# Side-chain changes in a minibinder for a helix-turn-helix protein

The target is a helix-turn-helix DNA binding domain protein from unclassified Caudoviricetes.

Target sequence: MKSTGETISQTVENLLAIRVSEDRESLAGSTVRKVYTKKLSELADHLGVSDAYLPRKIKAGSWDAKEIDQLADFFEMWPGDFVPGPGDEKME

Starting binder: SISEYVLVAAILMAGSEENRRNFAEILEEYGLAVSPREAVEIFIRKGWLSEEEQREARELLAAA

Predicted complex (target, then binder):
Amino acid sequence: MKSTGETISQTVENLLAIRVSEDRESLAGSTVRKVYTKKLSELADHLGVSDAYLPRKIKAGSWDAKEIDQLADFFEMWPGDFVPGPGDEKME
Amino acid sequence: SISEYVLVAAILMAGSEENRRNFAEILEEYGLAVSPREAVEIFIRKGWLSEEEQREARELLAAA
Repeated sequence: MKSTGETISQTVENLLAIRVSEDRESLAGSTVRKVYTKKLSELADHLGVSDAYLPRKIKAGSWDAKEIDQLADFFEMWPGDFVPGPGDEKME
Repeated sequence: SISEYVLVAAILMAGSEENRRNFAEILEEYGLAVSPREAVEIFIRKGWLSEEEQREARELLAAA
């Protein structure tokens, strides 16, 4: 069972992975790890945190309402898409 | 964590637009927060990975 913060963090990682797949030219010349790290840095810049701090936020699941709004803006989604609710479909 | 996810993402999406679409379909059906382990298990169950890809994914998840 995931906490709300862990759920948001997993969603962020999944959306970043899709962004990595869309940058196919980078995959041809770089490892997926390098491209993913670059995409993490772009998100860190958007949130106004250091590249080192963002992975710690993701691991801890420490997201406040302002940061959830920033995530929604970055990924062009609604803040409600990041928070589990009665309308979310189950995994399984 | 992040290193586990990066390695699994490499397996799921490397060189295949079909695998990217399949992953997006998993997110739509199973929720945006599906774990990398669950995504790999679904890919394996569906037969979307070659044997080499399955071996690499299982090794990476076990090492994480």

All structures and effects described here come from a computational model and have not been verified by experiment.

## Ala10→Thr/Leu27→Gln

This mutant's predicted engagement with the target fades relative to the starting design, our first template. Binder Ala10, in helix 1, rests against target Val32, while binder Leu27, in helix 2, covers target Asn14 and Ile18. Adding polar groups at these contacts may be costly, but the mutant cannot be placed reliably and the two effects cannot be separated.

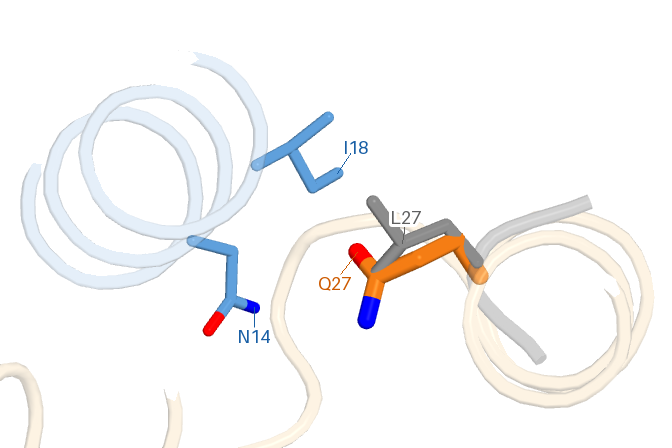
Leu27→Gln beside target Asn14 and Ile18, with the old side chain gray, the new one orange and target residues blue. Here and below, any dashes link polar atoms that lie close in one sampled model; the text follows the consensus of the predictions, so the two can differ.

## Ala10→Arg

With Ala10→Arg, binding is likely to be poorer, and the binding mode is uncertain. A long, charged side chain is probably a bad match for the nonpolar spot beside target Val32.

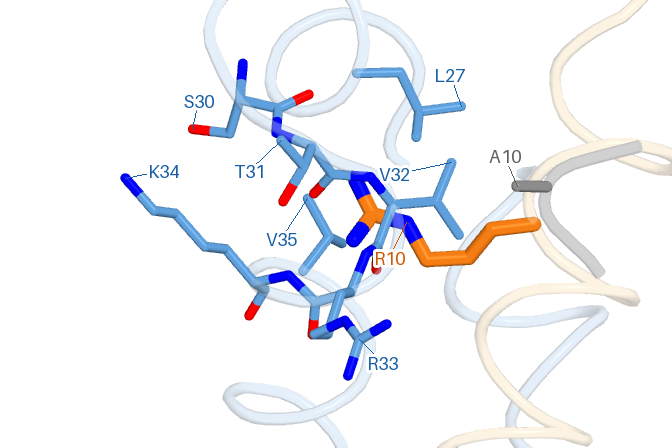
Ala10→Arg laid onto the template's pose, near target Leu27, Val32 and Arg33.

## Glu28→Pro

The predicted outcome for Glu28→Pro is a loss, again without a dependable pose. Binder Glu28 has no stable contact to lose. Proline lacks the backbone NH that a helix needs, so it may distort helix 2.

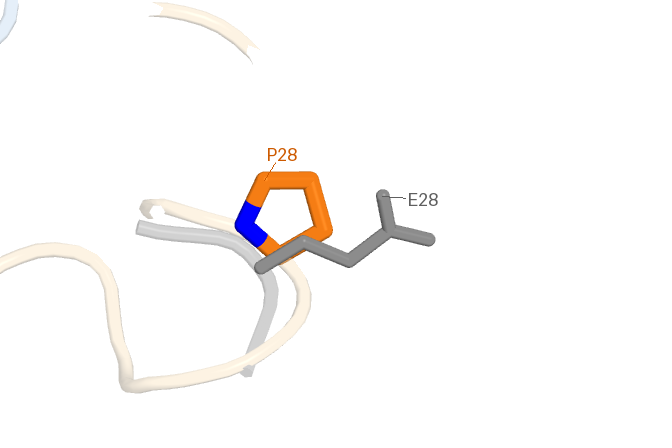
Glu28→Pro, with no target residue close enough to be drawn.

## Glu17→Tyr/Ala33→Lys

In the model, this pair makes the binder less sticky and leaves its position unresolved. Binder Glu17, in helix 2, only grazes target Arg24, and the binder's loop residue Ala33 lies against target Thr7 and Gln10. Losing an acid near arginine or crowding the loop could each be responsible.

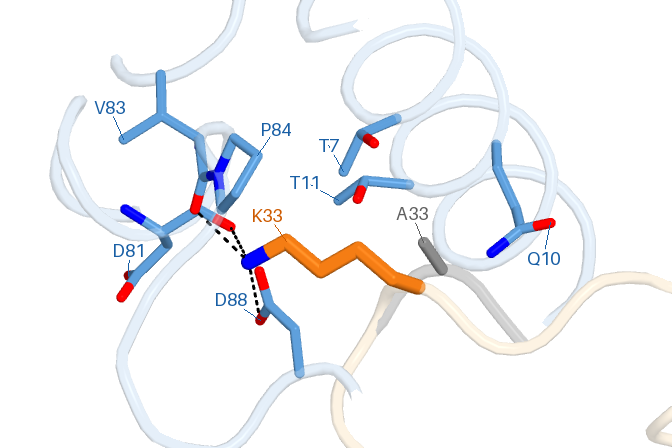
Ala33→Lys with target Thr7, Gln10, Thr11 and Asp81.

## Val34→Gln

Taken on its own, Val34→Gln is predicted to disfavor binding, and no trustworthy complex emerges. Binder Val34 hydrogen-bonds to target Asn14 through its backbone. Glutamine has the same backbone groups, so perhaps the branched valine helps hold the loop in shape.

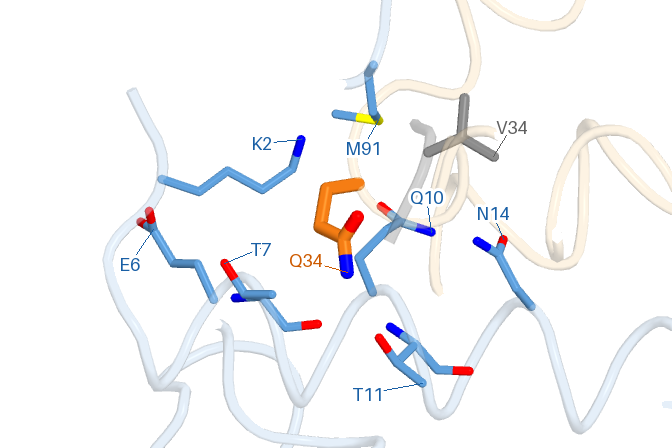
Val34→Gln laid onto the template's pose, near target Gln10, Thr11 and Asn14.

## Tyr30→Ile

The mutant's modelled engagement weakens, and its placement is unclear. Binder Tyr30, in helix 2, makes no consistent contact with the target, so the contacts offer no explanation.

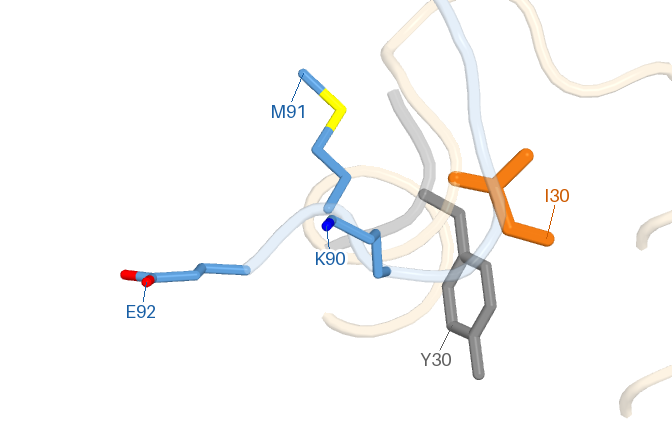
Tyr30→Ile with target Lys90, Met91 and Glu92.

## Leu32→Gln

If Leu32→Gln is made, binding is expected to be poorer. In the binder's loop, Leu32 nestles against target Thr11 and Asp81 while its backbone hydrogen-bonds to target Asn14. The mutant has no reliable pose, but a polar amide plausibly fills this site less well.

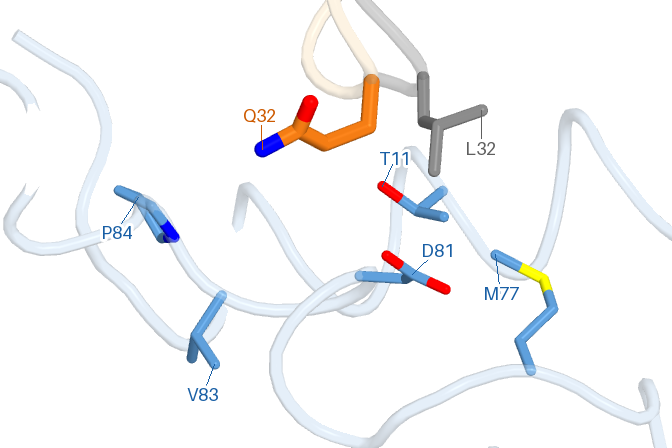
Leu32→Gln with target Thr11, Met77 and Asp81.

## Met13→Leu

Against the template, Met13→Leu is a predicted wash. Binder Met13 reaches from helix 1 to target Ala17, Ile18 and Ser21, whereas leucine keeps only Ser21. A shorter aliphatic side chain seems tolerable, but the template retains methionine.

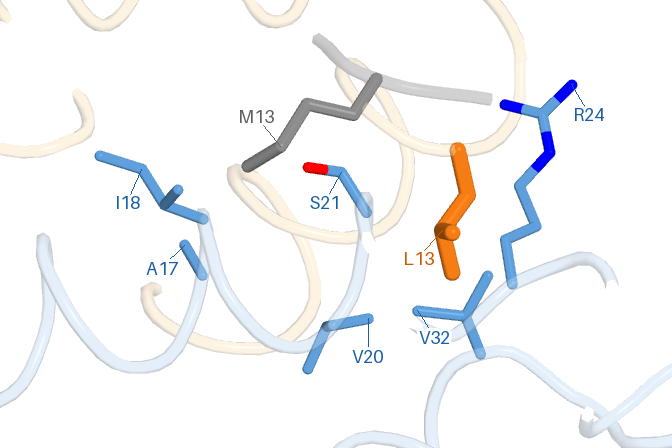
Met13→Leu with target Ala17, Ile18 and Ser21.

## Ala24→Arg

Ala24→Arg renders the binder stickier in the model. The alanine, in helix 2, has no lasting contact with the target. Arginine lies along target Ile18 and forms a salt bridge with target Glu22, so both its hydrocarbon stem and its charged tip appear useful. This mutant becomes the template.

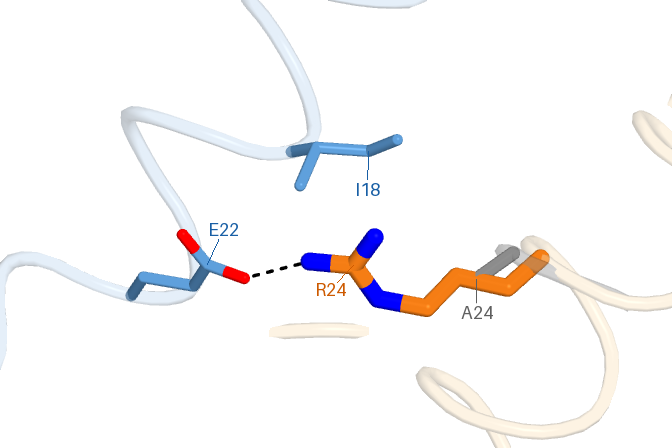
Ala24→Arg with target Ile18 and Glu22.

## Ala9→Ile/Arg20→Tyr

Together, these changes are predicted to favor binding strongly. Binder position 9, in helix 1, makes no regular target contact before or after. In helix 2, binder Arg20 touches target Ser21 but sits near the like charge of target Arg24. Tyrosine removes that repulsion, leans on target Ile18 and Glu22, and hydrogen-bonds to Glu22. Meanwhile, binder Ala10 loosens its contact with target Val20.

The tyrosine offers the more obvious explanation, but neither change is tested alone. Both go into the template.

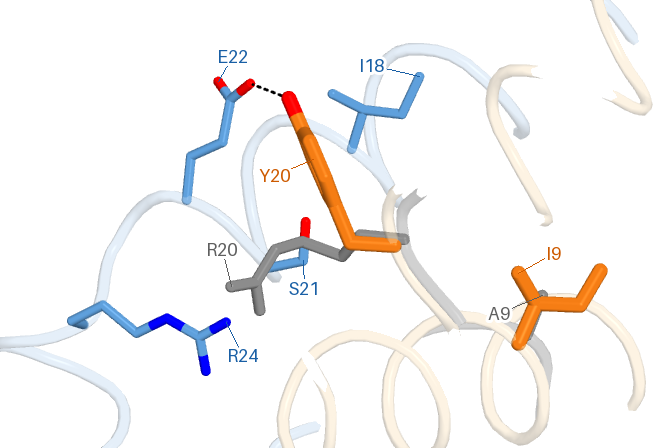
Ala9→Ile/Arg20→Tyr with target Ile18, Ser21, Glu22 and Arg24.

## Met13→Phe

Predicted engagement falls sharply with Met13→Phe. The ring gives up methionine's contacts with target Ala17 and Ile18 and only brushes Ser21, although binder Tyr20 now meets that serine. Since leucine also sheds the first two contacts without a predicted penalty, the likelier problem is the ring's rigid bulk.

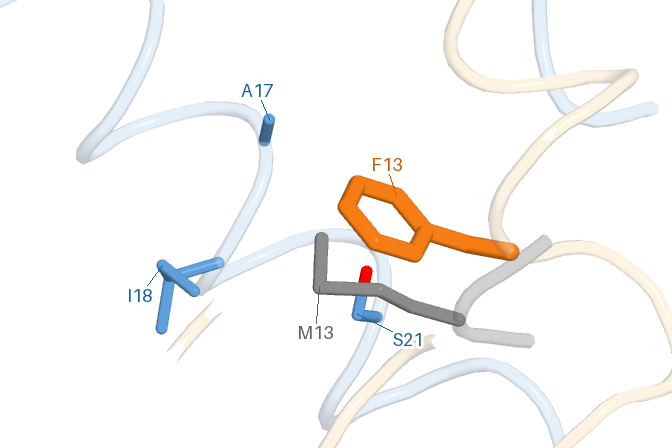
Met13→Phe with target Ala17, Ile18 and Ser21.

## Ala10→Met

With Ala10→Met, binding is likely to be comparable. Binder Ala10 now only skims target Ala17, Val20 and Val32, and methionine settles against all three plus Tyr36. However, binder Val6 loses target Tyr36 and binder Ile11 loses target Val32, so the gains may simply be offset. The result suggests that length alone is not what counts against arginine here. Alanine stays.

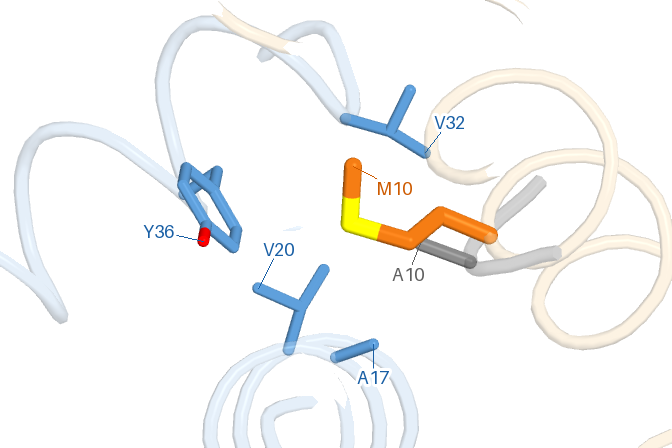
Ala10→Met with target Ala17, Val20, Val32 and Tyr36.

## Phe23→Tyr

The computed outcome for Phe23→Tyr is a loss. Either ring, projecting from binder helix 2, covers target Asn14 and Ile18. Tyrosine even adds a hydrogen bond to Asn14, and binder Glu17 gains a salt bridge with target Arg24. These contacts do not explain the decline, though stripping water from the hydroxyl may cost more than its bond returns.

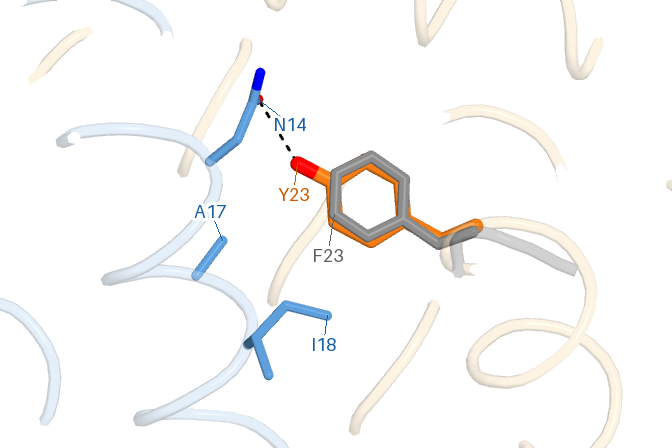
Phe23→Tyr with target Asn14, Ala17 and Ile18.

## Leu32→Tyr

Leu32→Tyr leaves the binder less sticky in the prediction. In this template, binder Leu32 touches target Thr11 and Met77. Tyrosine keeps both, preserves the backbone bond to target Asn14 and adds target Leu15, so lost contacts are not the cause. Considered alongside glutamine, it suggests a preference for leucine's shape and fully nonpolar surface.

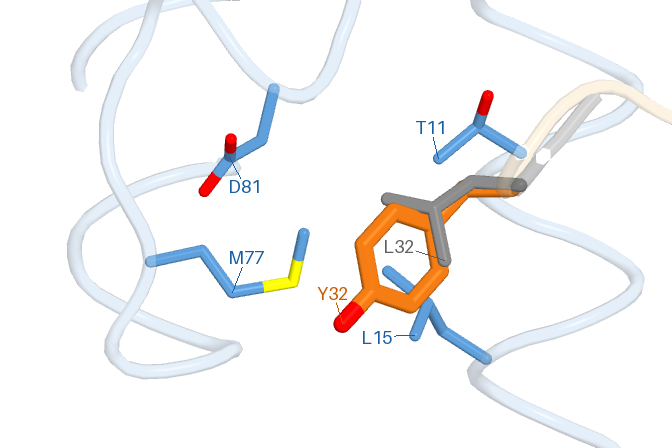
Leu32→Tyr with target Thr11, Leu15, Met77 and Asp81.

## Ala14→Gly/Leu27→Ile

This pair is predicted to disfavor binding heavily. The backbone hydrogen bond from binder Ala14, in helix 1, to target Arg24 dwindles to a glancing contact. At binder position 27, isoleucine keeps target Asn14 but loses Ile18. New contacts, from binder Ala10 to target Val20 and binder Leu32 to target Leu15, apparently fail to compensate. Both replacements are weaker helix formers, and either could contribute.

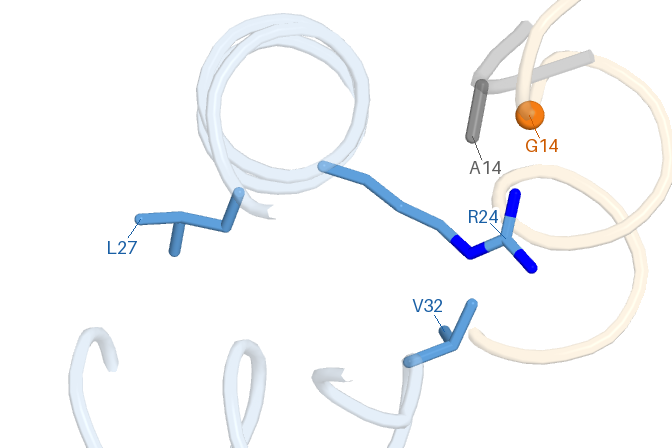
Ala14→Gly with target Arg24, Leu27 and Val32.

## Ser1→Lys/Leu27→Asn

This mutant's predicted engagement drops steeply, with no convincing bound arrangement. Ser1, at the binder's N-terminus, is only in faint contact with target Pro55. Swapping binder Leu27 for a small, polar residue beside target Asn14 and Ile18 is the more plausible cause, although position 27 is never changed alone.

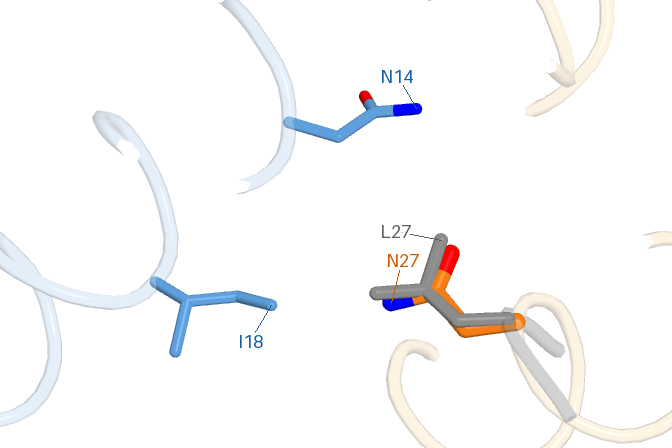
Leu27→Asn with target Asn14 and Ile18.

## Ile11→Glu

If Ile11→Glu is made, binding is predicted to be much better. At this position in binder helix 1, both side chains lie against target Val32, so the contacts do not account for the gain. Glutamate might suit the charge of nearby target Arg33, but it shows no salt bridge. The change is kept.

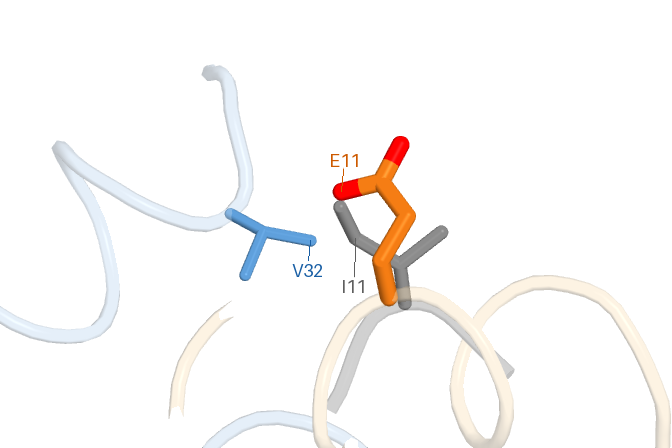
Ile11→Glu with target Val32.

## The resulting design

The best design overall combines Ala9→Ile/Ile11→Glu/Arg20→Tyr/Ala24→Arg. It is predicted to bind far better than the starting design, and its interface is modelled with confidence.

Final binder: SISEYVLVIAELMAGSEENYRNFREILEEYGLAVSPREAVEIFIRKGWLSEEEQREARELLAAA

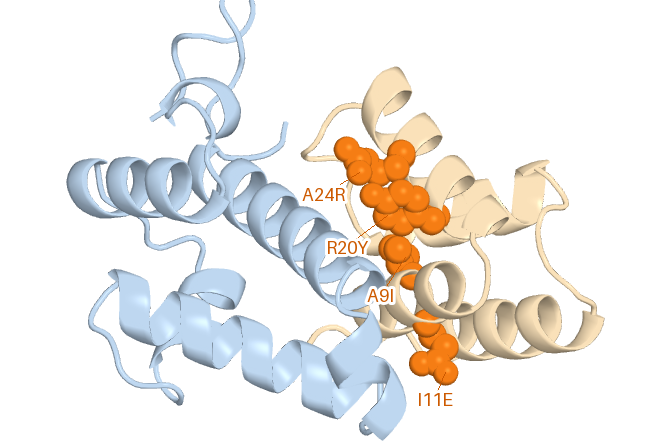
The whole final complex, with the target pale blue, the binder pale orange and side chains that differ from the start as orange spheres.

## What the target wants

The predictions favor a largely nonpolar cover over target Asn14, Ala17, Ile18 and Ser21. On the binder, that means methionine or leucine at 13, phenylalanine at 23 and probably leucine at 27. Beside this patch, target Glu22 takes a salt bridge from binder Arg24 and a hydrogen bond from binder Tyr20, the latter tested only together with Ile9.

Along helix 1, binder Ile2, Val6 and Leu7 meet target Tyr36, and binder Glu4 pairs with target Arg33, though none of these is varied. The model accepts alanine or methionine at binder position 10 and strongly prefers glutamate to isoleucine at 11. In the binder's loop, it favors keeping Leu32 and Val34, whose backbones bond to target Asn14.

The changes to avoid in the binder, by these predictions, are arginine at 10, phenylalanine at 13, tyrosine at 23, proline at 28, isoleucine at 30, glutamine or tyrosine at 32, and glutamine at 34. Extra contacts alone are a poor guide, since several mutants gain them with no improvement in predicted binding.